Designing a minibinder against ribosomal protein eL14

The surface covered by the binder lay near the amino terminus of its target, the large ribosomal subunit protein eL14 from Gastropoda. It combined short helices, strands and loops, with hydrophobic side chains set among polar groups. The binder was a 63-residue design with two helices joined by a loop. All structures and binding effects described here were computed, and none was measured.

Target sequence: MGKLDTYKLYDRVVEVGRVVFIAFGPDRGKVAVIVDIIDQNRALIDGPATGVTRKEIGFKAIHLTKFKVNIQKNIGTPALKKLWVREKMDEKWSETAWAKKLLSRQRREKMTDFDRFKVLKAKQARTRLINEEYSKLKSAAASSKSKKTKKSTKAKK

Starting binder sequence: SEAARRRAKMMARINLRMGQKGARMEIEETREDGSYSEREKRRIIRAYRMIYAELERMLQGLN

Predicted structure:
Amino acid sequence: MGKLDTYKLYDRVVEVGRVVFIAFGPDRGKVAVIVDIIDQNRALIDGPATGVTRKEIGFKAIHLTKFKVNIQKNIGTPALKKLWVREKMDEKWSETAWAKKLLSRQRREKMTDFDRFKVLKAKQARTRLINEEYSKLKSAAASSKSKKTKKSTKAKK
Amino acid sequence: SEAARRRAKMMARINLRMGQKGARMEIEETREDGSYSEREKRRIIRAYRMIYAELERMLQGLN
Repeated sequence: MGKLDTYKLYDRVVEVGRVVFIAFGPDRGKVAVIVDIIDQNRALIDGPATGVTRKEIGFKAIHLTKFKVNIQKNIGTPALKKLWVREKMDEKWSETAWAKKLLSRQRREKMTDFDRFKVLKAKQARTRLINEEYSKLKSAAASSKSKKTKKSTKAKK
Repeated sequence: SEAARRRAKMMARINLRMGQKGARMEIEETREDGSYSEREKRRIIRAYRMIYAELERMLQGLN
């Protein structure tokens, strides 16, 4: 598709069940699943099939992947492991890590006039995704949101 | 109610900040990519800076 350079900017959101790659820390290089979101800076992760014990981790230390496991918040570790194996997530992750490196090389080699198009397309998709998230938040708690309405009108530009 | 409202606002902030992180990473990767001409780098970086700025406006609108 025409969003290879920036597709992870809008296809991937922080949510329960999102598979993440750990970029820094003792579990560097491993993947885990977001089990809960603790605060603005941290999530609770668990990767029983990948050797990551259930722990808190900062969003700065992780990268979002395109994979998601359908789980309930605070799922038990044994149940999460079963779902991970059923989904064949180890195999999917292996392909993604390799494909990610291959995609980066193809981007360099193809050196494309499409880069402006891809970025513009990602911008449009990201704005749509963020607006959809906002709409869900507004309808869930619609009784007292006057200040957001003013700011969202200004941001439409 | 109050807790749910606070959590929903928190989620919006998290996702907007993760998008800004992504845009910043793309800018840095573009700067180091020897396969682009300097003119191409400037165009791509400008587009990501526009995305970053739009996300910043949305973050400020949450307050």

At the outset, the binder's first helix supplied most of the interface. Its Met10, Met11, Ile14, Asn15, Met18, Lys21 and Met25 covered the target's Val13, Val14, Ile37, Asp39, Gln40, Phe59 and Ile62 to Leu64. Each candidate was made from, and compared with, the best design up to that point, called the reference.

(1) With isoleucine in place of Tyr48 and methionine in place of Glu54, both in the second helix, the predicted grip neither tightened nor loosened. The tyrosine had rested against the target's Thr6 and Leu9, whereas isoleucine found no steady partner. Met54 grazed the target's Asn131, where glutamate had made no lasting contact. The pose shifted, and the two effects could not be separated. Neither change was kept.

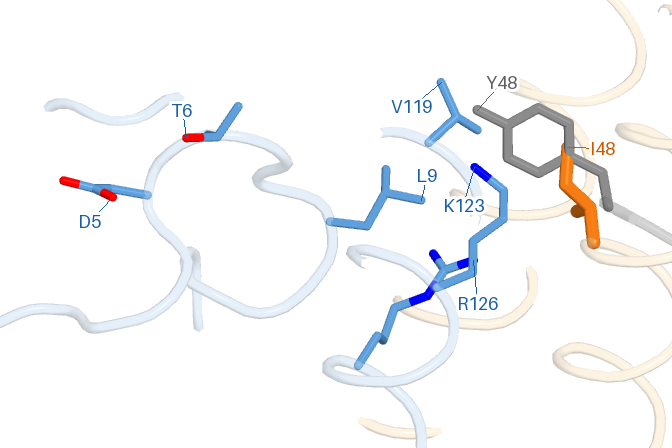
Isoleucine (orange) in place of Tyr48 (gray), with target residues in blue, including Thr6 and Leu9. The close-ups each come from a single predicted structure, whose polar contacts are dashed; a bond that most other predictions lack is treated as absent in the text.

(2) Aspartate in place of Glu26, in the first helix, gave a predicted interface about as good as that of the reference. The glutamate had no steady contact, so shortening it while preserving the charge plausibly cost little, although this candidate could not be placed with confidence. Glu26 remained.

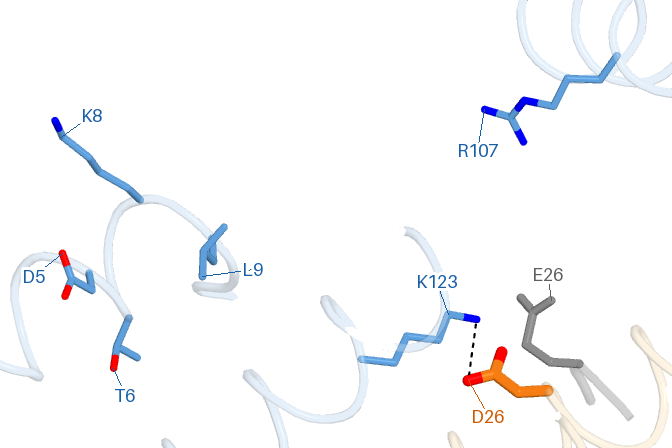
Aspartate in place of Glu26, with target residues including Thr6, Lys8 and Leu9.

(3) With serine in place of Met18 in the first helix and tryptophan in place of Asp33 in the loop, the modelled interaction lost strength. Met18 had lain against the target's Phe59 and Leu64, while Asp33 had only brushed the target's Arg108. Losing hydrophobic contact was the likelier cause, but the changes came together and the new pose was uncertain. Both were dropped.

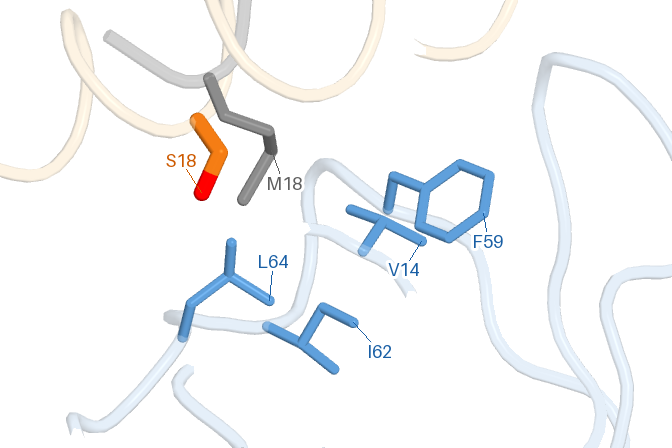
Serine in place of Met18, with the target's Val14, Phe59, Ile62 and Leu64.

(4) Introduced alone into the reference, valine in place of Met18 produced a loss in predicted binding. No reliable pose emerged. Valine is hydrophobic but short and branched near the backbone, and it may have been unable to follow methionine's path to the target's Phe59 and Leu64. Methionine stayed.

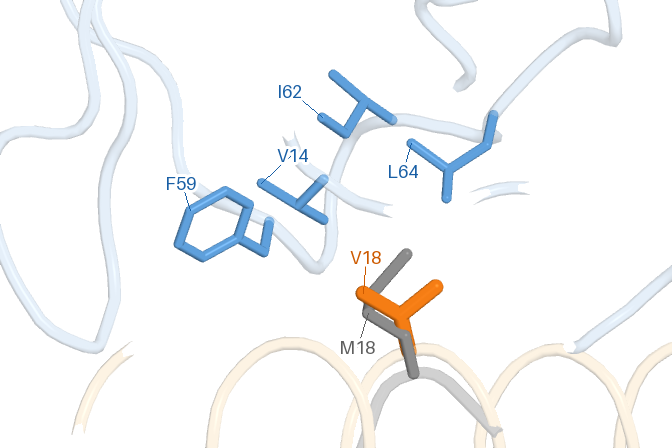
Valine in place of Met18, with the target's Val14, Phe59, Ile62 and Leu64.

(5) Histidine in place of Arg7, early in the first helix, left computed binding essentially where it was. The arginine had only skimmed the target's Ile37, which suggested a peripheral role, though the candidate's own placement was doubtful. The change was not retained.

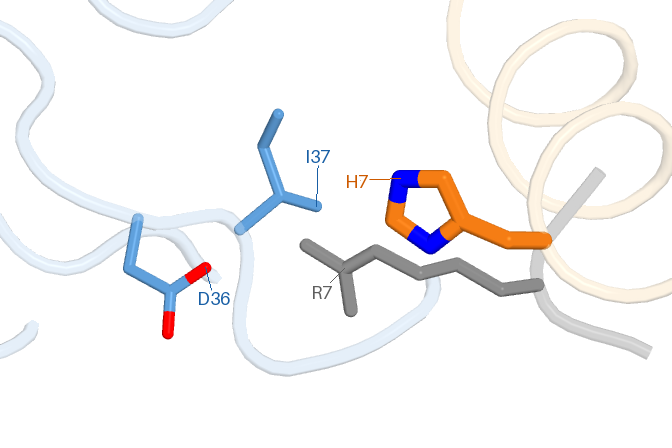
Histidine in place of Arg7, laid onto the earlier pose, with the target's Asp36 and Ile37.

(6) With arginine in place of Gly19, midway along the first helix, the predicted grip tightened. Glycine had scarcely reached the target's Leu9. Arginine lay against the target's Leu9 and Tyr10 and hydrogen-bonded to the Leu9 backbone, so its long side chain appeared to fill unused space. The pose shifted, and the binder's Met11 also met the target's Val14. This candidate became the reference.

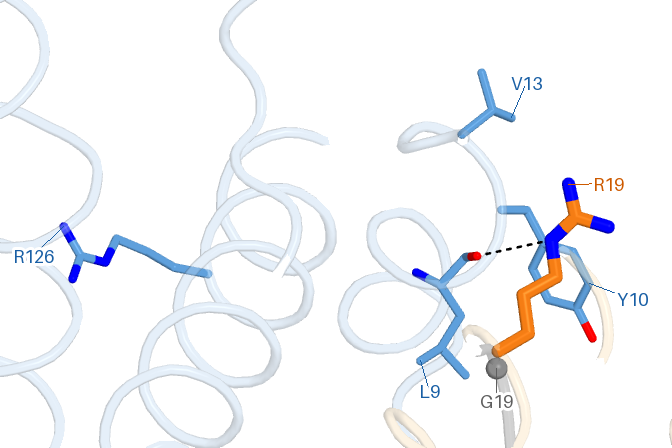
Arginine in place of Gly19, with target residues including Leu9, Tyr10 and Val13.

(7) Glutamate in place of Arg13, in the first helix, yielded an interface expected to match that of the reference. Both side chains made only glancing contact with the target's Gln40, which may explain why reversing the charge mattered little. The pose moved and brought the binder's Glu26 against the target's Lys8, without net benefit. Arg13 was retained.

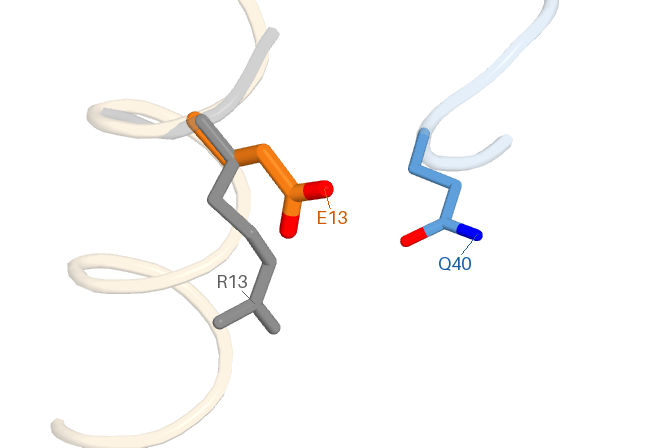
Glutamate in place of Arg13, the old binder laid onto the new pose, with the target's Gln40.

(8) With valine in place of Arg19, the modelled interaction weakened. In a shifted pose, valine still touched the target's Leu9 and Tyr10 but could not form the hydrogen bond to the Leu9 backbone. Arginine's reach, its polar tip or its greater suitability for a helix may have made the difference, and it stayed.

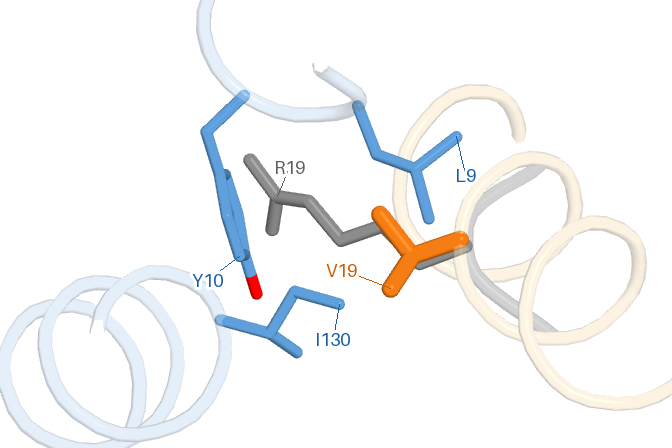
Valine in place of Arg19, the old binder laid onto the new pose, with the target's Leu9, Tyr10 and Ile130.

(9) Introduced together, serine in place of Glu29 in the first helix and lysine in place of Glu40 in the second produced no net change in predicted binding. The pose shifted and Glu29's faint contact with the target's Lys101 and Arg105 disappeared, while position 40 had no steady partner before or after. Neither acid seemed important, but the pair of changes was not kept.

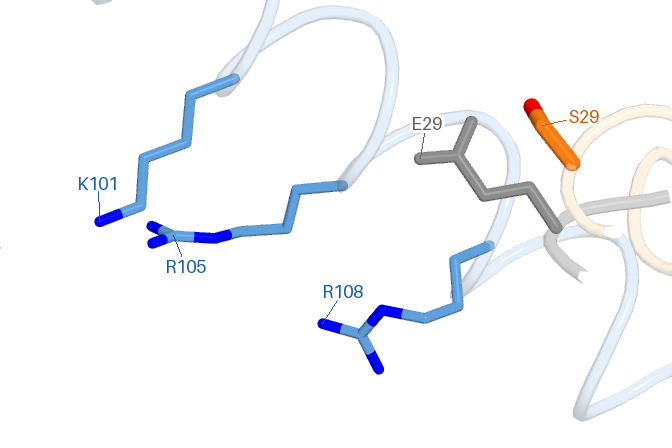
Serine in place of Glu29, with the target's Lys101, Arg105 and Arg108.

(10) Leucine in place of Met18 pushed computed binding sharply downward. The candidate had no dependable pose, so any explanation was tentative. Leucine resembles methionine in size and hydrophobicity but, like valine, is branched. The site formed by the target's Phe59 and Leu64 therefore seemed to require a long, flexible, unbranched chain, and Met18 remained.

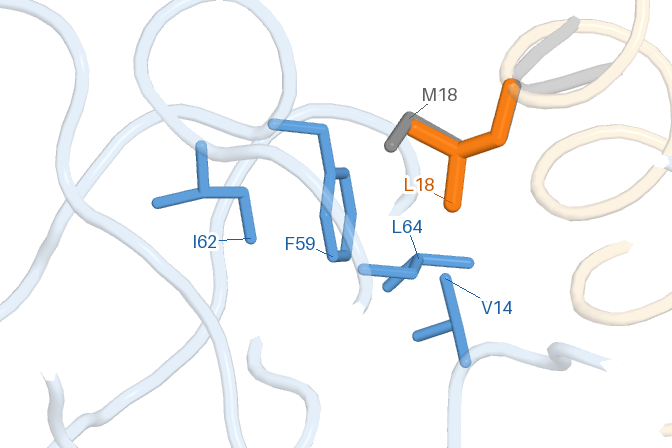
Leucine in place of Met18, laid onto the earlier pose, with the target's Val14, Phe59, Ile62 and Leu64.

(11) With histidine in place of Gly22, in the first helix, the predicted grip was much as before. Glycine had only grazed the target's Leu9, whereas histidine met the target's His63 and Leu64 and hydrogen-bonded to the Leu64 backbone. The shifted pose also brought the binder's Met18 onto the target's Val14, and the binder's Ala47 and Tyr48 onto the target's Leu4. Why these additions gave no advantage was unclear, and the change was set aside.

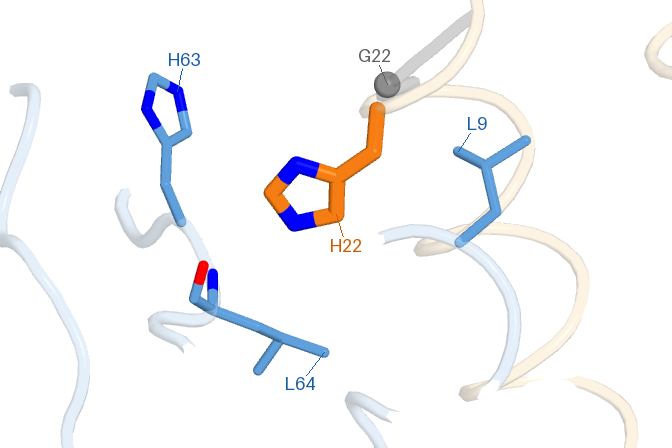
Histidine in place of Gly22, with the target's Leu9, His63 and Leu64.

(12) Tryptophan in place of Ser35, in the loop, gave a poorer predicted interface than that of the reference. Ser35 had touched the target's Arg108 in the starting design but had no steady contact by this stage, and tryptophan made none either. The contacts did not explain the loss. Serine was kept.

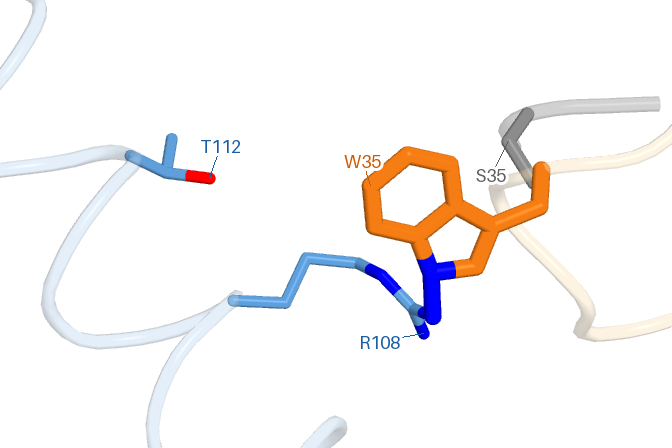
Tryptophan in place of Ser35, with the target's Arg108 and Thr112.

(13) With valine in place of Asn15, in the first helix, the modelled interaction lost a great deal of strength. The asparagine had rested on the target's Val13 and hydrogen-bonded to the backbone of the target's Val14. Valine's side chain cannot make that bond, which probably helped to position the helix, and the candidate had no trustworthy pose. Asn15 stayed.

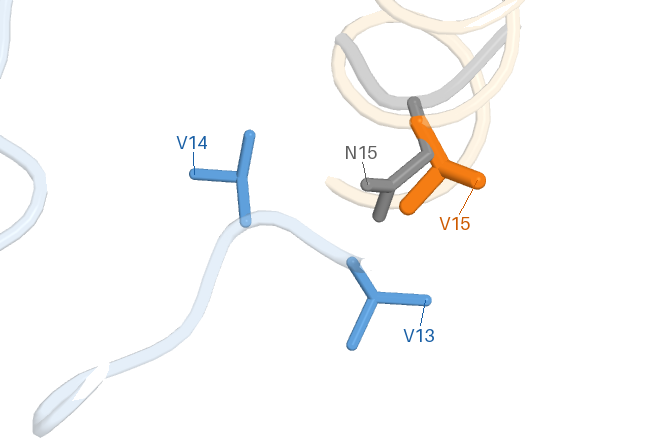
Valine in place of Asn15, laid onto the earlier pose, with the target's Val13 and Val14.

(14) Introduced into the reference, serine in place of Arg19 reduced predicted binding. The pose shifted, and this position lost both its packing against the target's Leu9 and Tyr10 and its hydrogen bond. Since glycine, valine and serine all fared worse than arginine, length seemed more useful here than hydrophobicity or polarity alone. Arginine was retained.

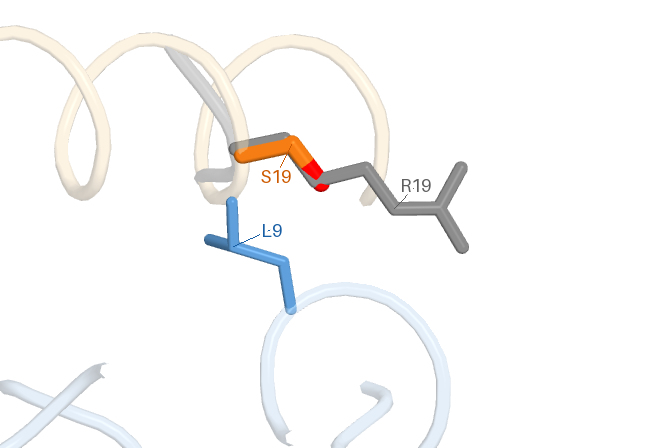
Serine in place of Arg19, the old binder laid onto the new pose, with the target's Leu9.

(15) Alanine in place of Leu55, in the second helix, pushed computed binding upward. Leucine had only brushed the target's Tyr10, and alanine had no steady contact. The pose shifted, however, and the binder's Ile51 settled against the target's Leu9 and Tyr10, suggesting that removing bulk let the helix seat better. The binder's Arg19 lost its hydrogen bond, which was thus apparently dispensable in this arrangement. This candidate became the reference.

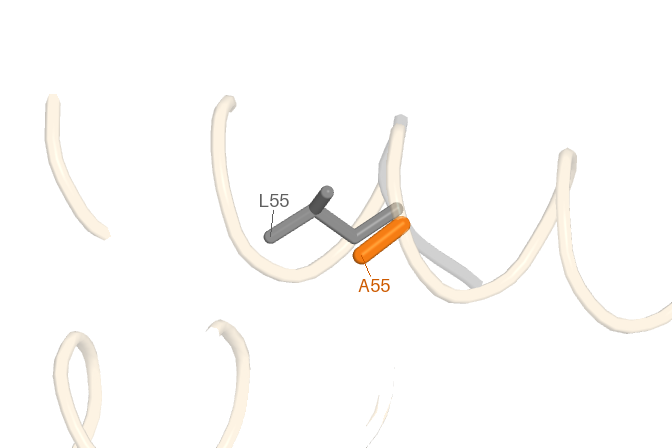
Alanine in place of Leu55, the old binder laid onto the new pose, with no target residue close enough to be drawn.

(16) With glutamine in place of Arg39, in the second helix, the predicted grip neither tightened nor loosened. Neither residue had a steady partner. In the shifted pose, the binder's Asp33 formed a salt bridge with the target's Arg107, and the binder's Tyr36 rested on the target's Lys123 and hydrogen-bonded to its Arg126. These outlying contacts brought no net gain, and Arg39 remained.

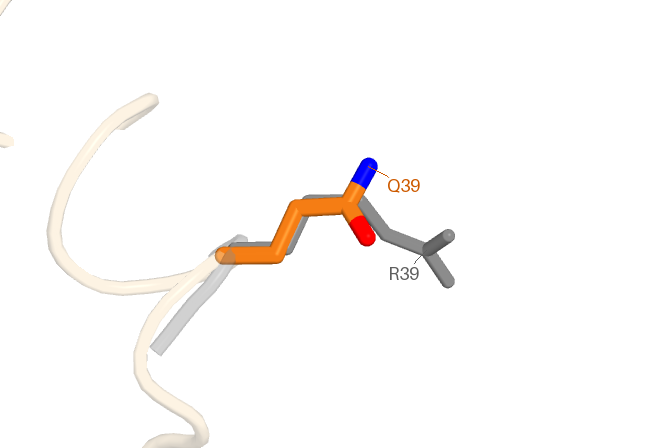
Glutamine in place of Arg39, the old binder laid onto the new pose, with no target residue close enough to be drawn.

(17) Alanine in place of Gly22 and arginine in place of Met25, both in the first helix, gave a better predicted interface than that of the reference. Alanine packed against the target's Leu9, which glycine had scarcely reached, while arginine preserved methionine's contact with the target's His63. The added methyl group may have filled a gap and steadied the helix, but neither change was tested alone. Both were carried forward.

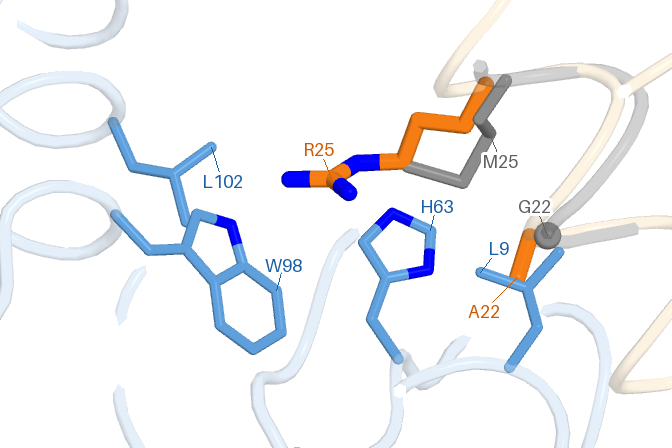
Arginine in place of Met25 and alanine in place of Gly22, with the target's Leu9, His63, Trp98 and Leu102.

(18) With histidine in place of Met10, in the first helix, the modelled interaction became far weaker. Methionine had lain along the target's Asp39 and Gln40. A rigid, polar ring may have fitted that surface less well than a flexible chain, though the uncertain pose left this unconfirmed. Met10 was kept.

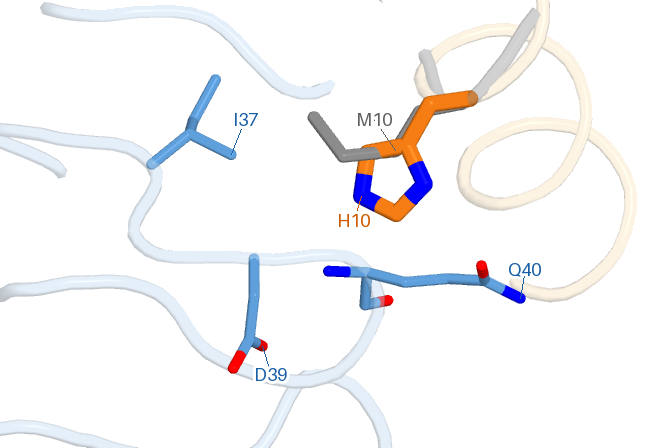
Histidine in place of Met10, laid onto the earlier pose, with the target's Ile37, Asp39 and Gln40.

The best design overall was candidate 17, which differed from the start by Arg19, Ala22, Arg25 and Ala55. It was predicted to bind far better than the starting design, and its interface was modelled with confidence.

Final binder sequence: SEAARRRAKMMARINLRMRQKAARREIEETREDGSYSEREKRRIIRAYRMIYAEAERMLQGLN

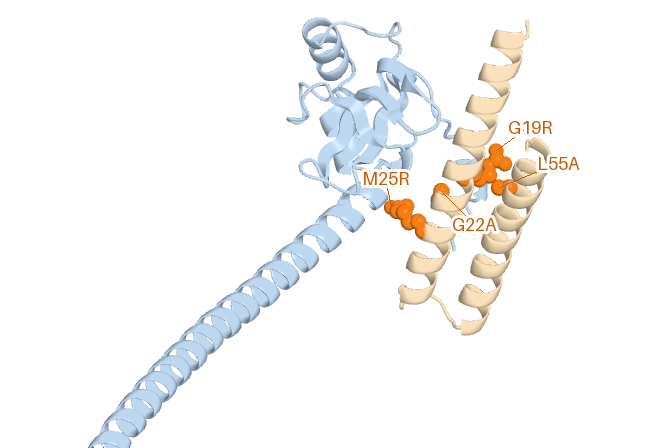
The whole final complex, with the target in pale blue, the binder in pale orange and the side chains that differ from the start as orange spheres.

Taken together, the predictions favored a first helix anchored by flexible methionines at positions 10 and 18, the former against the target's Asp39 and Gln40 and the latter against its Phe59, Ile62 and Leu64. Between them, they favored asparagine at position 15, hydrogen-bonded to the target's Val14 backbone. The binder's hydrophobic Met11 and Ile14 also covered that valine, and the binder's Lys21 bonded to the target's His63 and the backbone of its Phe59 and Ile62, although these three positions were never varied.

Around the target's Leu9 and Tyr10, the predictions favored a long side chain such as arginine at position 19 and a small one at 55, which seemed to make room for the binder's Ile51. Alanine at 22 and arginine at 25 were favored as a pair. In the final model, the binder's Ile44 and Tyr48 covered the target's Leu4, its Glu26 formed a salt bridge with the target's Lys8, and its Glu54 hydrogen-bonded to the target's Tyr10. Changes at peripheral charged positions offered little, and extra contacts did not always help. The changes to avoid, on these predictions, were branched residues at 18, valine at 15, histidine at 10, short side chains at 19 and tryptophan at loop position 35.